# Mutational analysis of a nanobody designed against RusA

The target is the crossover junction endodeoxyribonuclease RusA.

Target sequence: MSDYLEIALPYPPSVNHYWRHTKAGTHYISREGKAFRAKVLNICKQFDPFNGAVKIQIYVYYPDNRSRDPDNLQKALFDALTASGLIKDDNNKIIKDYRVVGMDEIRKGGMVVIKIKGLDDA

Starting nanobody, numbered sequentially rather than by an antibody scheme: QVQLVESGGGLVQAGGSLRLSCAASGRADFLVIMGWFRQAPGKEREFVAAISLFEPGTYYADSVKGRFTISRDNAKNTVYLQMNSLKPEDTAVYYCAASDYLLGGDLGAERFGYWGQGTQVTVSS

The two are predicted to dock like this:
Amino acid sequence: MSDYLEIALPYPPSVNHYWRHTKAGTHYISREGKAFRAKVLNICKQFDPFNGAVKIQIYVYYPDNRSRDPDNLQKALFDALTASGLIKDDNNKIIKDYRVVGMDEIRKGGMVVIKIKGLDDA
Amino acid sequence: QVQLVESGGGLVQAGGSLRLSCAASGRADFLVIMGWFRQAPGKEREFVAAISLFEPGTYYADSVKGRFTISRDNAKNTVYLQMNSLKPEDTAVYYCAASDYLLGGDLGAERFGYWGQGTQVTVSS
């Protein structure tokens, strides 16, 4: 018996498209990043938050069959999960362990399936 | 915005076989699990089988293990229940159910937010 949540989420924007940078050295969340945050909030607001540390498994269904460098999709994903309130923060005290698994199945528009498990017994 | 449509119910003799189908449409791409419940006259609705839609995983009630097989056709967003070696006690209305989340092994009916209309299965002796 394990305490976990499994949900499907939209494919995250790349970290380079999630944030925008000004010449003055500041940054802000892009339009694509705001849209992603909103979608994740709408899905995740129905669940009780995880109050402590978590383990997260991320199954990635790519939008096409192109070759890709390893992408830092977890940064956008973890930001959106934190902004939704589902997890408390995206630092090492909260996200103790995570795994990214690229799936062979292609899905139109891409998607991710996540499993979040509370580490109450850790 | 998910619609579930069952088909394949009917009358069958004991020992026979029947295959139920459940087609999901609408915003079905975010479903993570689909399955079947059944309700016989005068009884509580009971879990029959479920299948995870993204990773390997099938689940069966003890009463149907070895006789029923759940499967999925990803291209058609359709789940099938192959029912073999049918018994009169399998007589029930069979409901397709689906959820856009799975919370810790809980396959109770309350965890499924989307339901089909049901299809009658009658097994005669």

Every structure and binding outcome described here is computed, not measured.

## Round 1: valine 32 to tyrosine, tyrosine 101 to arginine, leucine 102 to tyrosine

The starting nanobody is the initial template. Its Val32 (CDR1) contacts target Ile7, while in CDR3, Tyr101 rests against target Leu5 and Phe47 and Leu102 shares a backbone hydrogen bond with target Glu6. Together, the mutations are predicted to impair binding and are dropped. The variant cannot be placed reliably on the target, so contacts do not explain the loss.

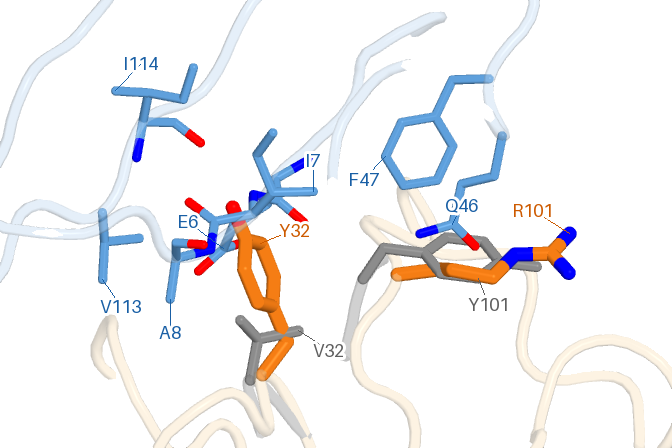
Tyrosine 101 to arginine and valine 32 to tyrosine, overlaid on the template's pose, with old side chains gray, new ones orange and target residues, including Ile7 and Phe47, blue. Throughout, dashed lines are the polar contacts of just the one model drawn; a bond that most other predictions lack is treated as absent in the text.

## Round 2: glycine 104 to tyrosine

Gly104 in CDR3 makes a main-chain hydrogen bond with target Tyr4. Tyrosine here ranks worse, and the template stands. Its contacts are uncertain, but a large ring may restrict a backbone that glycine leaves free to pair with the target.

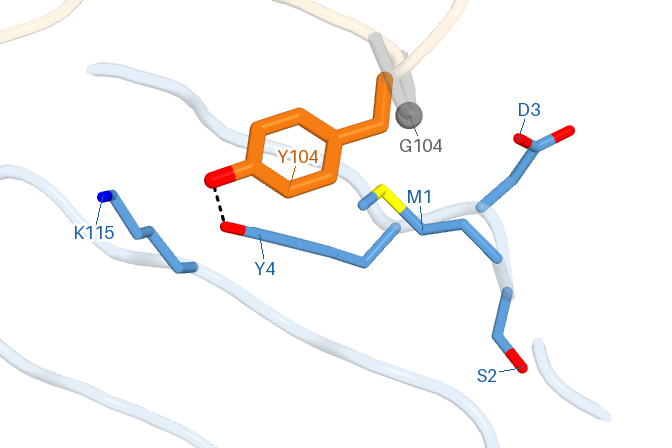
Glycine 104 to tyrosine, with target Ser2, Asp3 and Tyr4.

## Round 3: glycine 104 to phenylalanine

The same glycine, bonded to target Tyr4, now receives a ring without a hydroxyl. This mutation is expected to reduce affinity and is discarded. No dependable pose emerges, though the shared outcome points to bulk or lost flexibility rather than the hydroxyl.

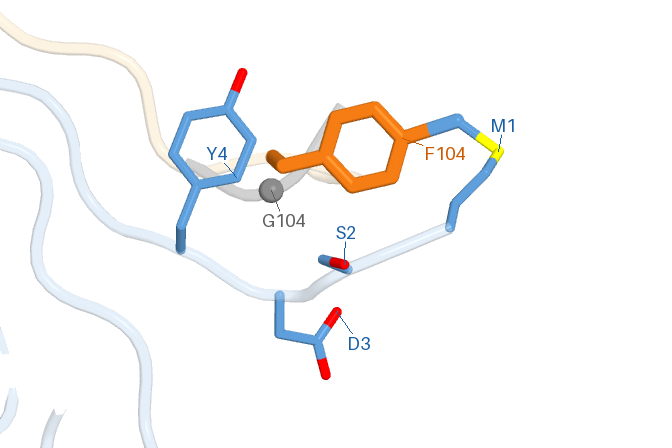
Glycine 104 to phenylalanine, with target Met1 through Tyr4.

## Round 4: aspartate 29 to asparagine

Asp29 in CDR1 only grazes target Met111. The neutral amide is predicted to be tolerated, with no clear gain, so the template keeps aspartate. Although the new contacts are unresolved, the charge here seems to matter little.

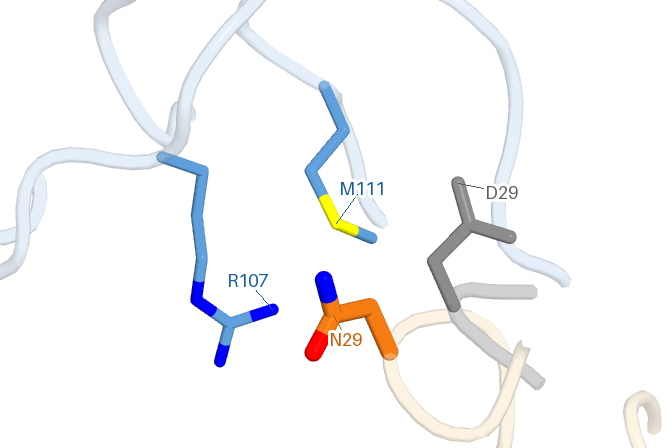
Aspartate 29 to asparagine, with target Arg107 and Met111.

## Round 5: leucine 53 to threonine, tyrosine 101 to proline, leucine 103 to valine

Leu53 in CDR2 brushes target Arg107. In CDR3, Tyr101 and Leu103 both lean on target Leu5, and Tyr101 also meets target Phe47. The combination is predicted to diminish binding and is not retained. Its placement is unclear; lost hydrophobic surface or a backbone constrained by proline could contribute.

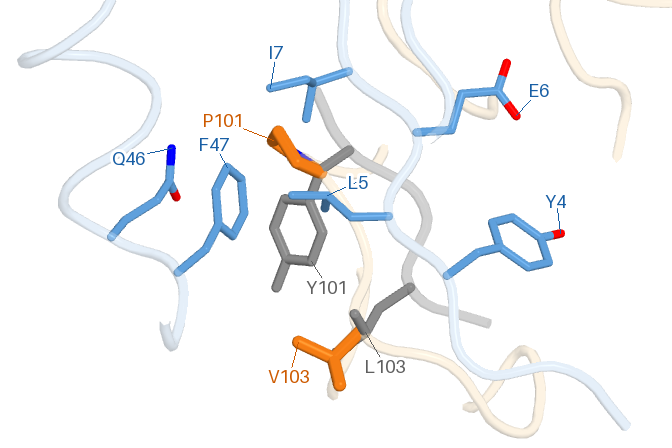
Tyrosine 101 to proline and leucine 103 to valine, overlaid on the template's pose, with target Leu5 and Phe47.

## Round 6: phenylalanine 54 to aspartate, leucine 103 to valine, glycine 104 to tyrosine

Phe54 in CDR2 sits among target Ala8, Tyr61, Arg107, Met111 and Val113, and its backbone hydrogen-bonds to Tyr61. Binder Leu103 and Gly104 engage target Leu5 and Tyr4, respectively. The variant ranks worse and is set aside, without a trustworthy pose. Tyrosine at 104 is already unfavorable alone, and a carboxylate in a largely nonpolar patch may add to the cost.

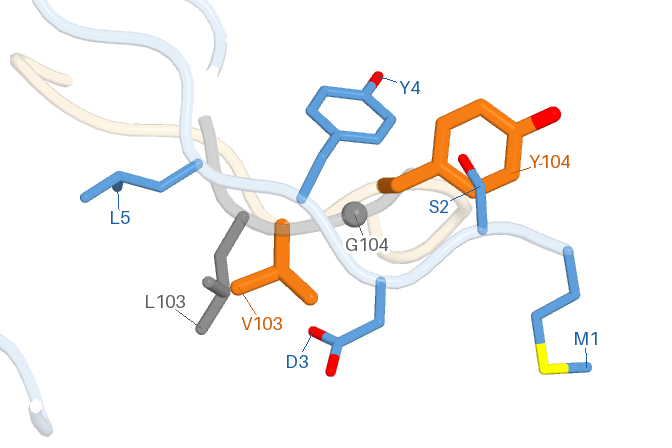
Glycine 104 to tyrosine and leucine 103 to valine, overlaid on the template's pose, with target Tyr4 and Leu5.

## Round 7: glutamate 55 to aspartate

Glu55 in CDR2 forms a salt bridge with target Lys115 but also lies near the negative charge of target Glu6. Shortening it leaves predicted binding about the same, and the template is unchanged. Either acid appears acceptable, although it is unclear whether the bridge survives.

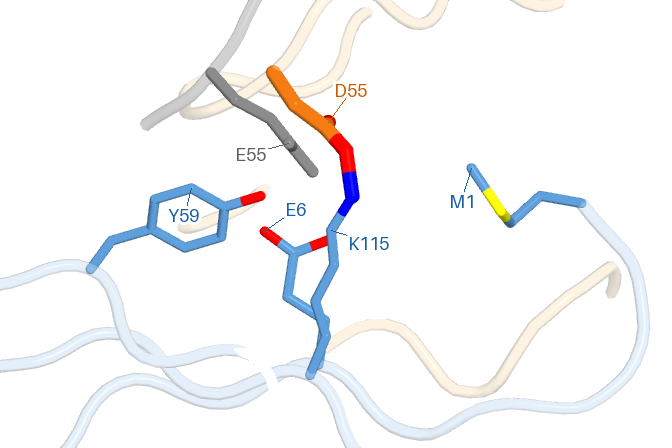
Glutamate 55 to aspartate, with target Glu6 and Lys115.

## Round 8: phenylalanine 30 to histidine, leucine 102 to tyrosine, glycine 105 to methionine

Phe30 in CDR1 covers target Ala8, Leu9 and Pro10. In CDR3, Leu102 pairs with the backbone of target Glu6, and Gly105 skims target Tyr4. These mutations are predicted to be damaging as a set and are dropped. The more polar histidine may suit its nonpolar surroundings poorly, but the geometry is uncertain and no single mutation can be blamed.

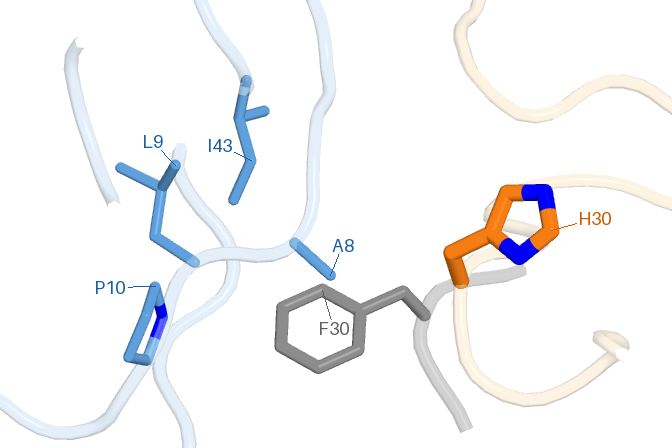
Phenylalanine 30 to histidine, with target Ala8, Leu9 and Pro10.

## Round 9: glutamate 55 to arginine, aspartate 100 to asparagine, tyrosine 101 to proline

Binder Glu55 bridges to target Lys115, Asp100 in CDR3 lightly contacts target Ile7, and Tyr101 lies against target Leu5 and Phe47. The changes are expected to reduce affinity, so the template stays. With no reliable pose, charge reversal beside the lysine and loss of the ring are only possible causes.

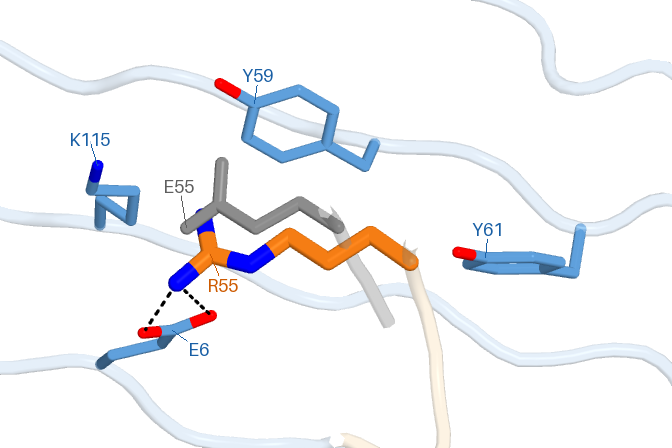
Glutamate 55 to arginine, with target Glu6 and Lys115.

## Round 10: serine 52 to lysine

Ser52 in CDR2 has no consistent contact with the target. Lysine is predicted to boost binding greatly, and this variant becomes the template.

Lys52 forms a salt bridge with target Glu6, despite the nearby positive charge of target Lys115. Binder Phe30 also gains contact with target Met111, and binder Leu102 with target Glu6. The long, basic side chain probably reaches an acid that serine cannot, and it may offset the repulsion between that acid and binder Glu55.

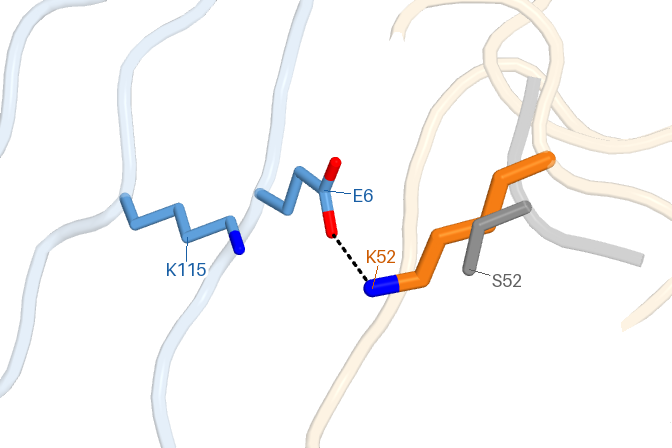
Serine 52 to lysine, with target Glu6 and Lys115.

## Round 11: phenylalanine 30 to serine

In the new template, Phe30 touches target Ala8, Leu9, Pro10, Ile43 and Met111. Serine is predicted to impair binding and is not adopted. It keeps only a glancing contact with target Ala8, presumably being too small and polar to cover this hydrophobic surface.

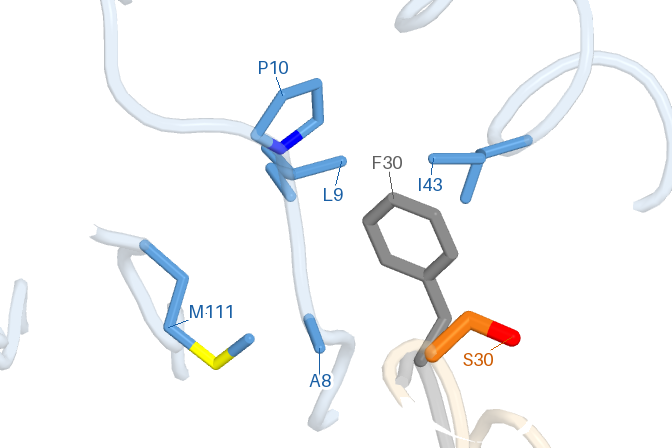
Phenylalanine 30 to serine, with target Ala8, Leu9, Pro10, Ile43 and Met111.

## Round 12: aspartate 29 to proline, phenylalanine 54 to arginine, tyrosine 101 to lysine

Binder Asp29 makes marginal contact with target Met111, Phe54 occupies the patch around target Tyr61 and Val113, and Tyr101 meets target Leu5 and Phe47. This variant ranks far worse and is discarded. Its contacts cannot be assigned, but exchanging two interface rings for cations plausibly sacrifices packing, and Arg54 could be repelled by target Arg107.

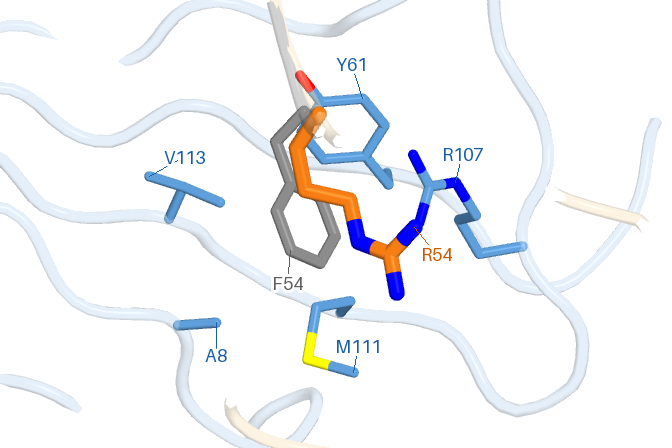
Phenylalanine 54 to arginine, overlaid on the template's pose, with target Tyr61, Arg107, Met111 and Val113.

## Round 13: glycine 104 to serine

Binder Gly104 still pairs with the main chain of target Tyr4. Serine is predicted to diminish binding, so the template keeps glycine. Ser104 preserves that bond, adds hydrogen bonds to the backbone of target Ser2 and Tyr4, and touches target Asp3. These extra contacts do not explain the outcome, which may reflect the loss of glycine's flexibility.

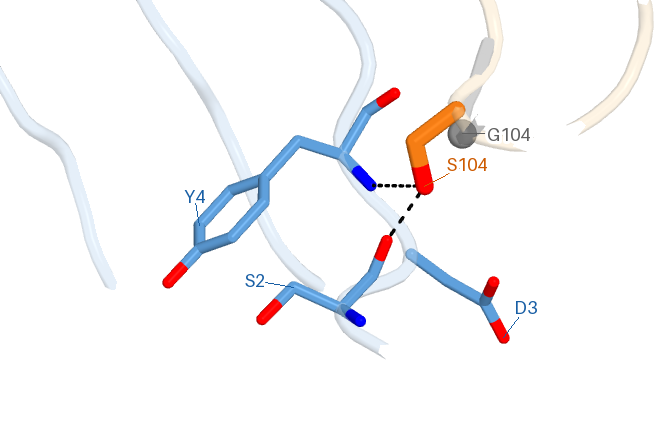
Glycine 104 to serine, with target Ser2, Asp3 and Tyr4.

## Round 14: leucine 102 to tyrosine, leucine 103 to tyrosine, glycine 104 to serine

In CDR3, Leu102 touches target Glu6 and bonds to its backbone, Leu103 contacts target Asp3 and Leu5, and Gly104 pairs with target Tyr4. The trio is expected to enhance affinity and joins Lys52 in the template.

Tyr102 lies against target Tyr4, Tyr103 spans target Leu5 and Phe47, and Ser104 hydrogen-bonds to the backbone of target Ser2 and Tyr4. Both main-chain pairings persist, although binder Phe54 loses contact with target Ala8. Since serine alone ranks worse, the gain probably depends on added aromatic packing. Neither tyrosine is tested alone, however, and Tyr102 also appears in the unfavorable combinations of rounds 1 and 8.

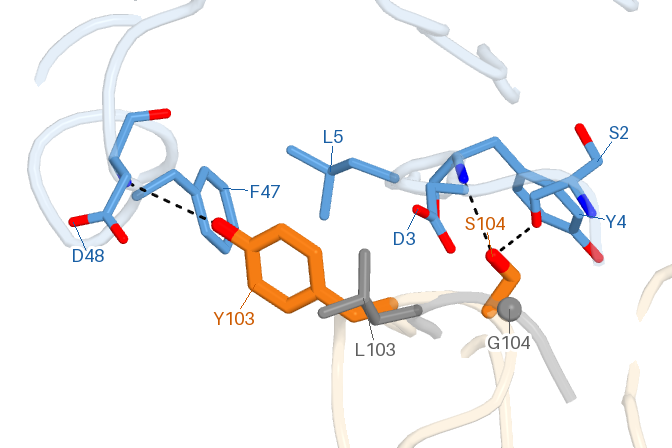
Glycine 104 to serine and leucine 103 to tyrosine, with target Ser2, Tyr4, Leu5 and Phe47.

## Round 15: phenylalanine 30 to serine

With CDR3 remodelled, binder Phe30 rests on target Ala8, Leu9 and Pro10. Serine is again predicted to be damaging, and phenylalanine stays. Only a faint contact with target Ala8 remains, suggesting that the new CDR3 does not make this ring dispensable.

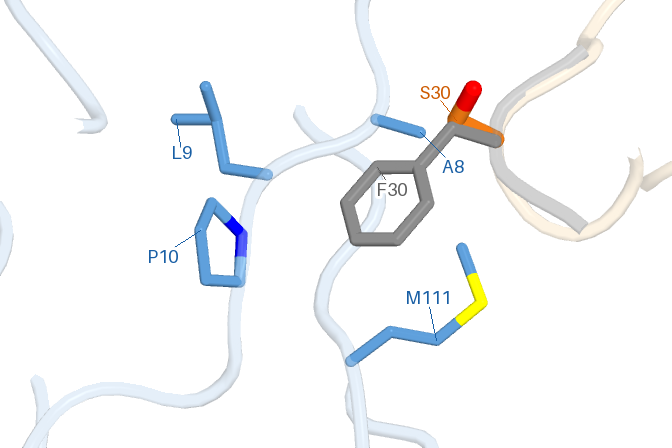
Phenylalanine 30 to serine, with target Ala8, Leu9, Pro10 and Met111.

## Round 16: phenylalanine 54 to leucine

Binder Phe54 contacts target Tyr61, Arg107, Met111 and Val113. Leucine is expected to reduce affinity sharply and is rejected. It still reaches Met111 and Val113 but loses Tyr61 and Arg107, and binder Val32 no longer presses against target Ile7. Hydrophobicity alone thus seems insufficient; spanning this patch probably takes a broad, flat ring.

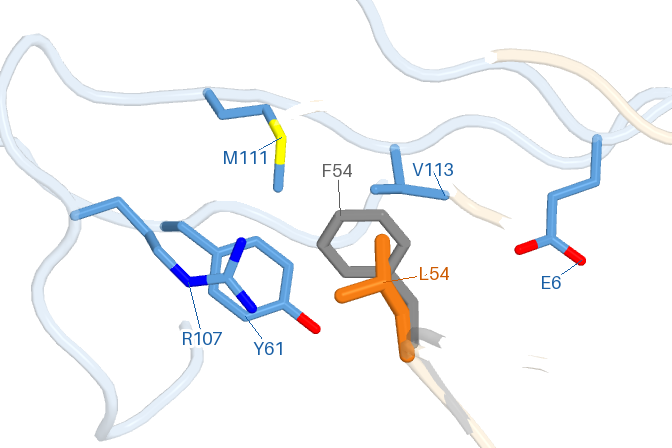
Phenylalanine 54 to leucine, with target Tyr61, Arg107, Met111 and Val113.

## Final design and target preferences

The best design is the round 14 template, carrying serine 52 to lysine, leucine 102 to tyrosine, leucine 103 to tyrosine and glycine 104 to serine. It ranks far better than the starting nanobody, and its interface is predicted with moderate confidence.

Final sequence: QVQLVESGGGLVQAGGSLRLSCAASGRADFLVIMGWFRQAPGKEREFVAAIKLFEPGTYYADSVKGRFTISRDNAKNTVYLQMNSLKPEDTAVYYCAASDYYYSGDLGAERFGYWGQGTQVTVSS

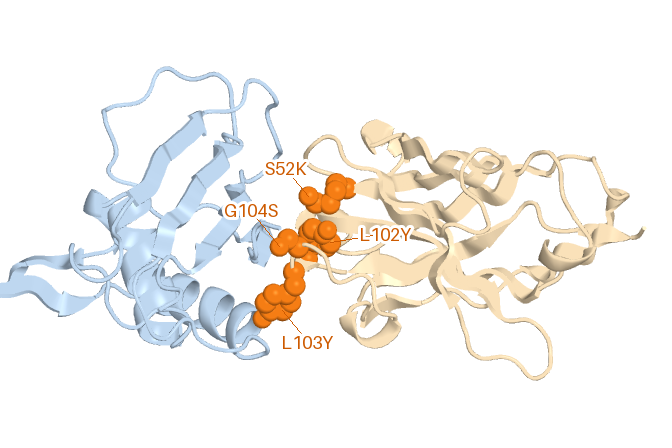
The final complex, with the target pale blue, the binder pale orange and side chains that differ from the start as orange spheres.

The predictions favor a binder that covers the target's nonpolar patches with aromatic rings. Binder Phe30 serves target Ala8 through Pro10, with Val32 against target Glu6 through Ala8, while Phe54 spans target Tyr61, Arg107, Met111 and Val113. They also favor complementary charges in CDR2: lysine at 52 facing target Glu6, and an acid at 55, where glutamate pairs with target Lys115.

In CDR3, the preferred arrangement pairs the backbone at 102 and 104 with target Glu6 and Tyr4, while tyrosines 101 to 103 cover target Tyr4, Leu5, Gln46 and Phe47. Position 104 is best kept small, with serine favored only alongside Tyr102 and Tyr103.

The predictions argue against serine at binder position 30, leucine at 54 and rings at 104. Charged residues at 54 or 101, proline at 101 and arginine at 55 also look unfavorable, although that evidence comes only from combined mutations.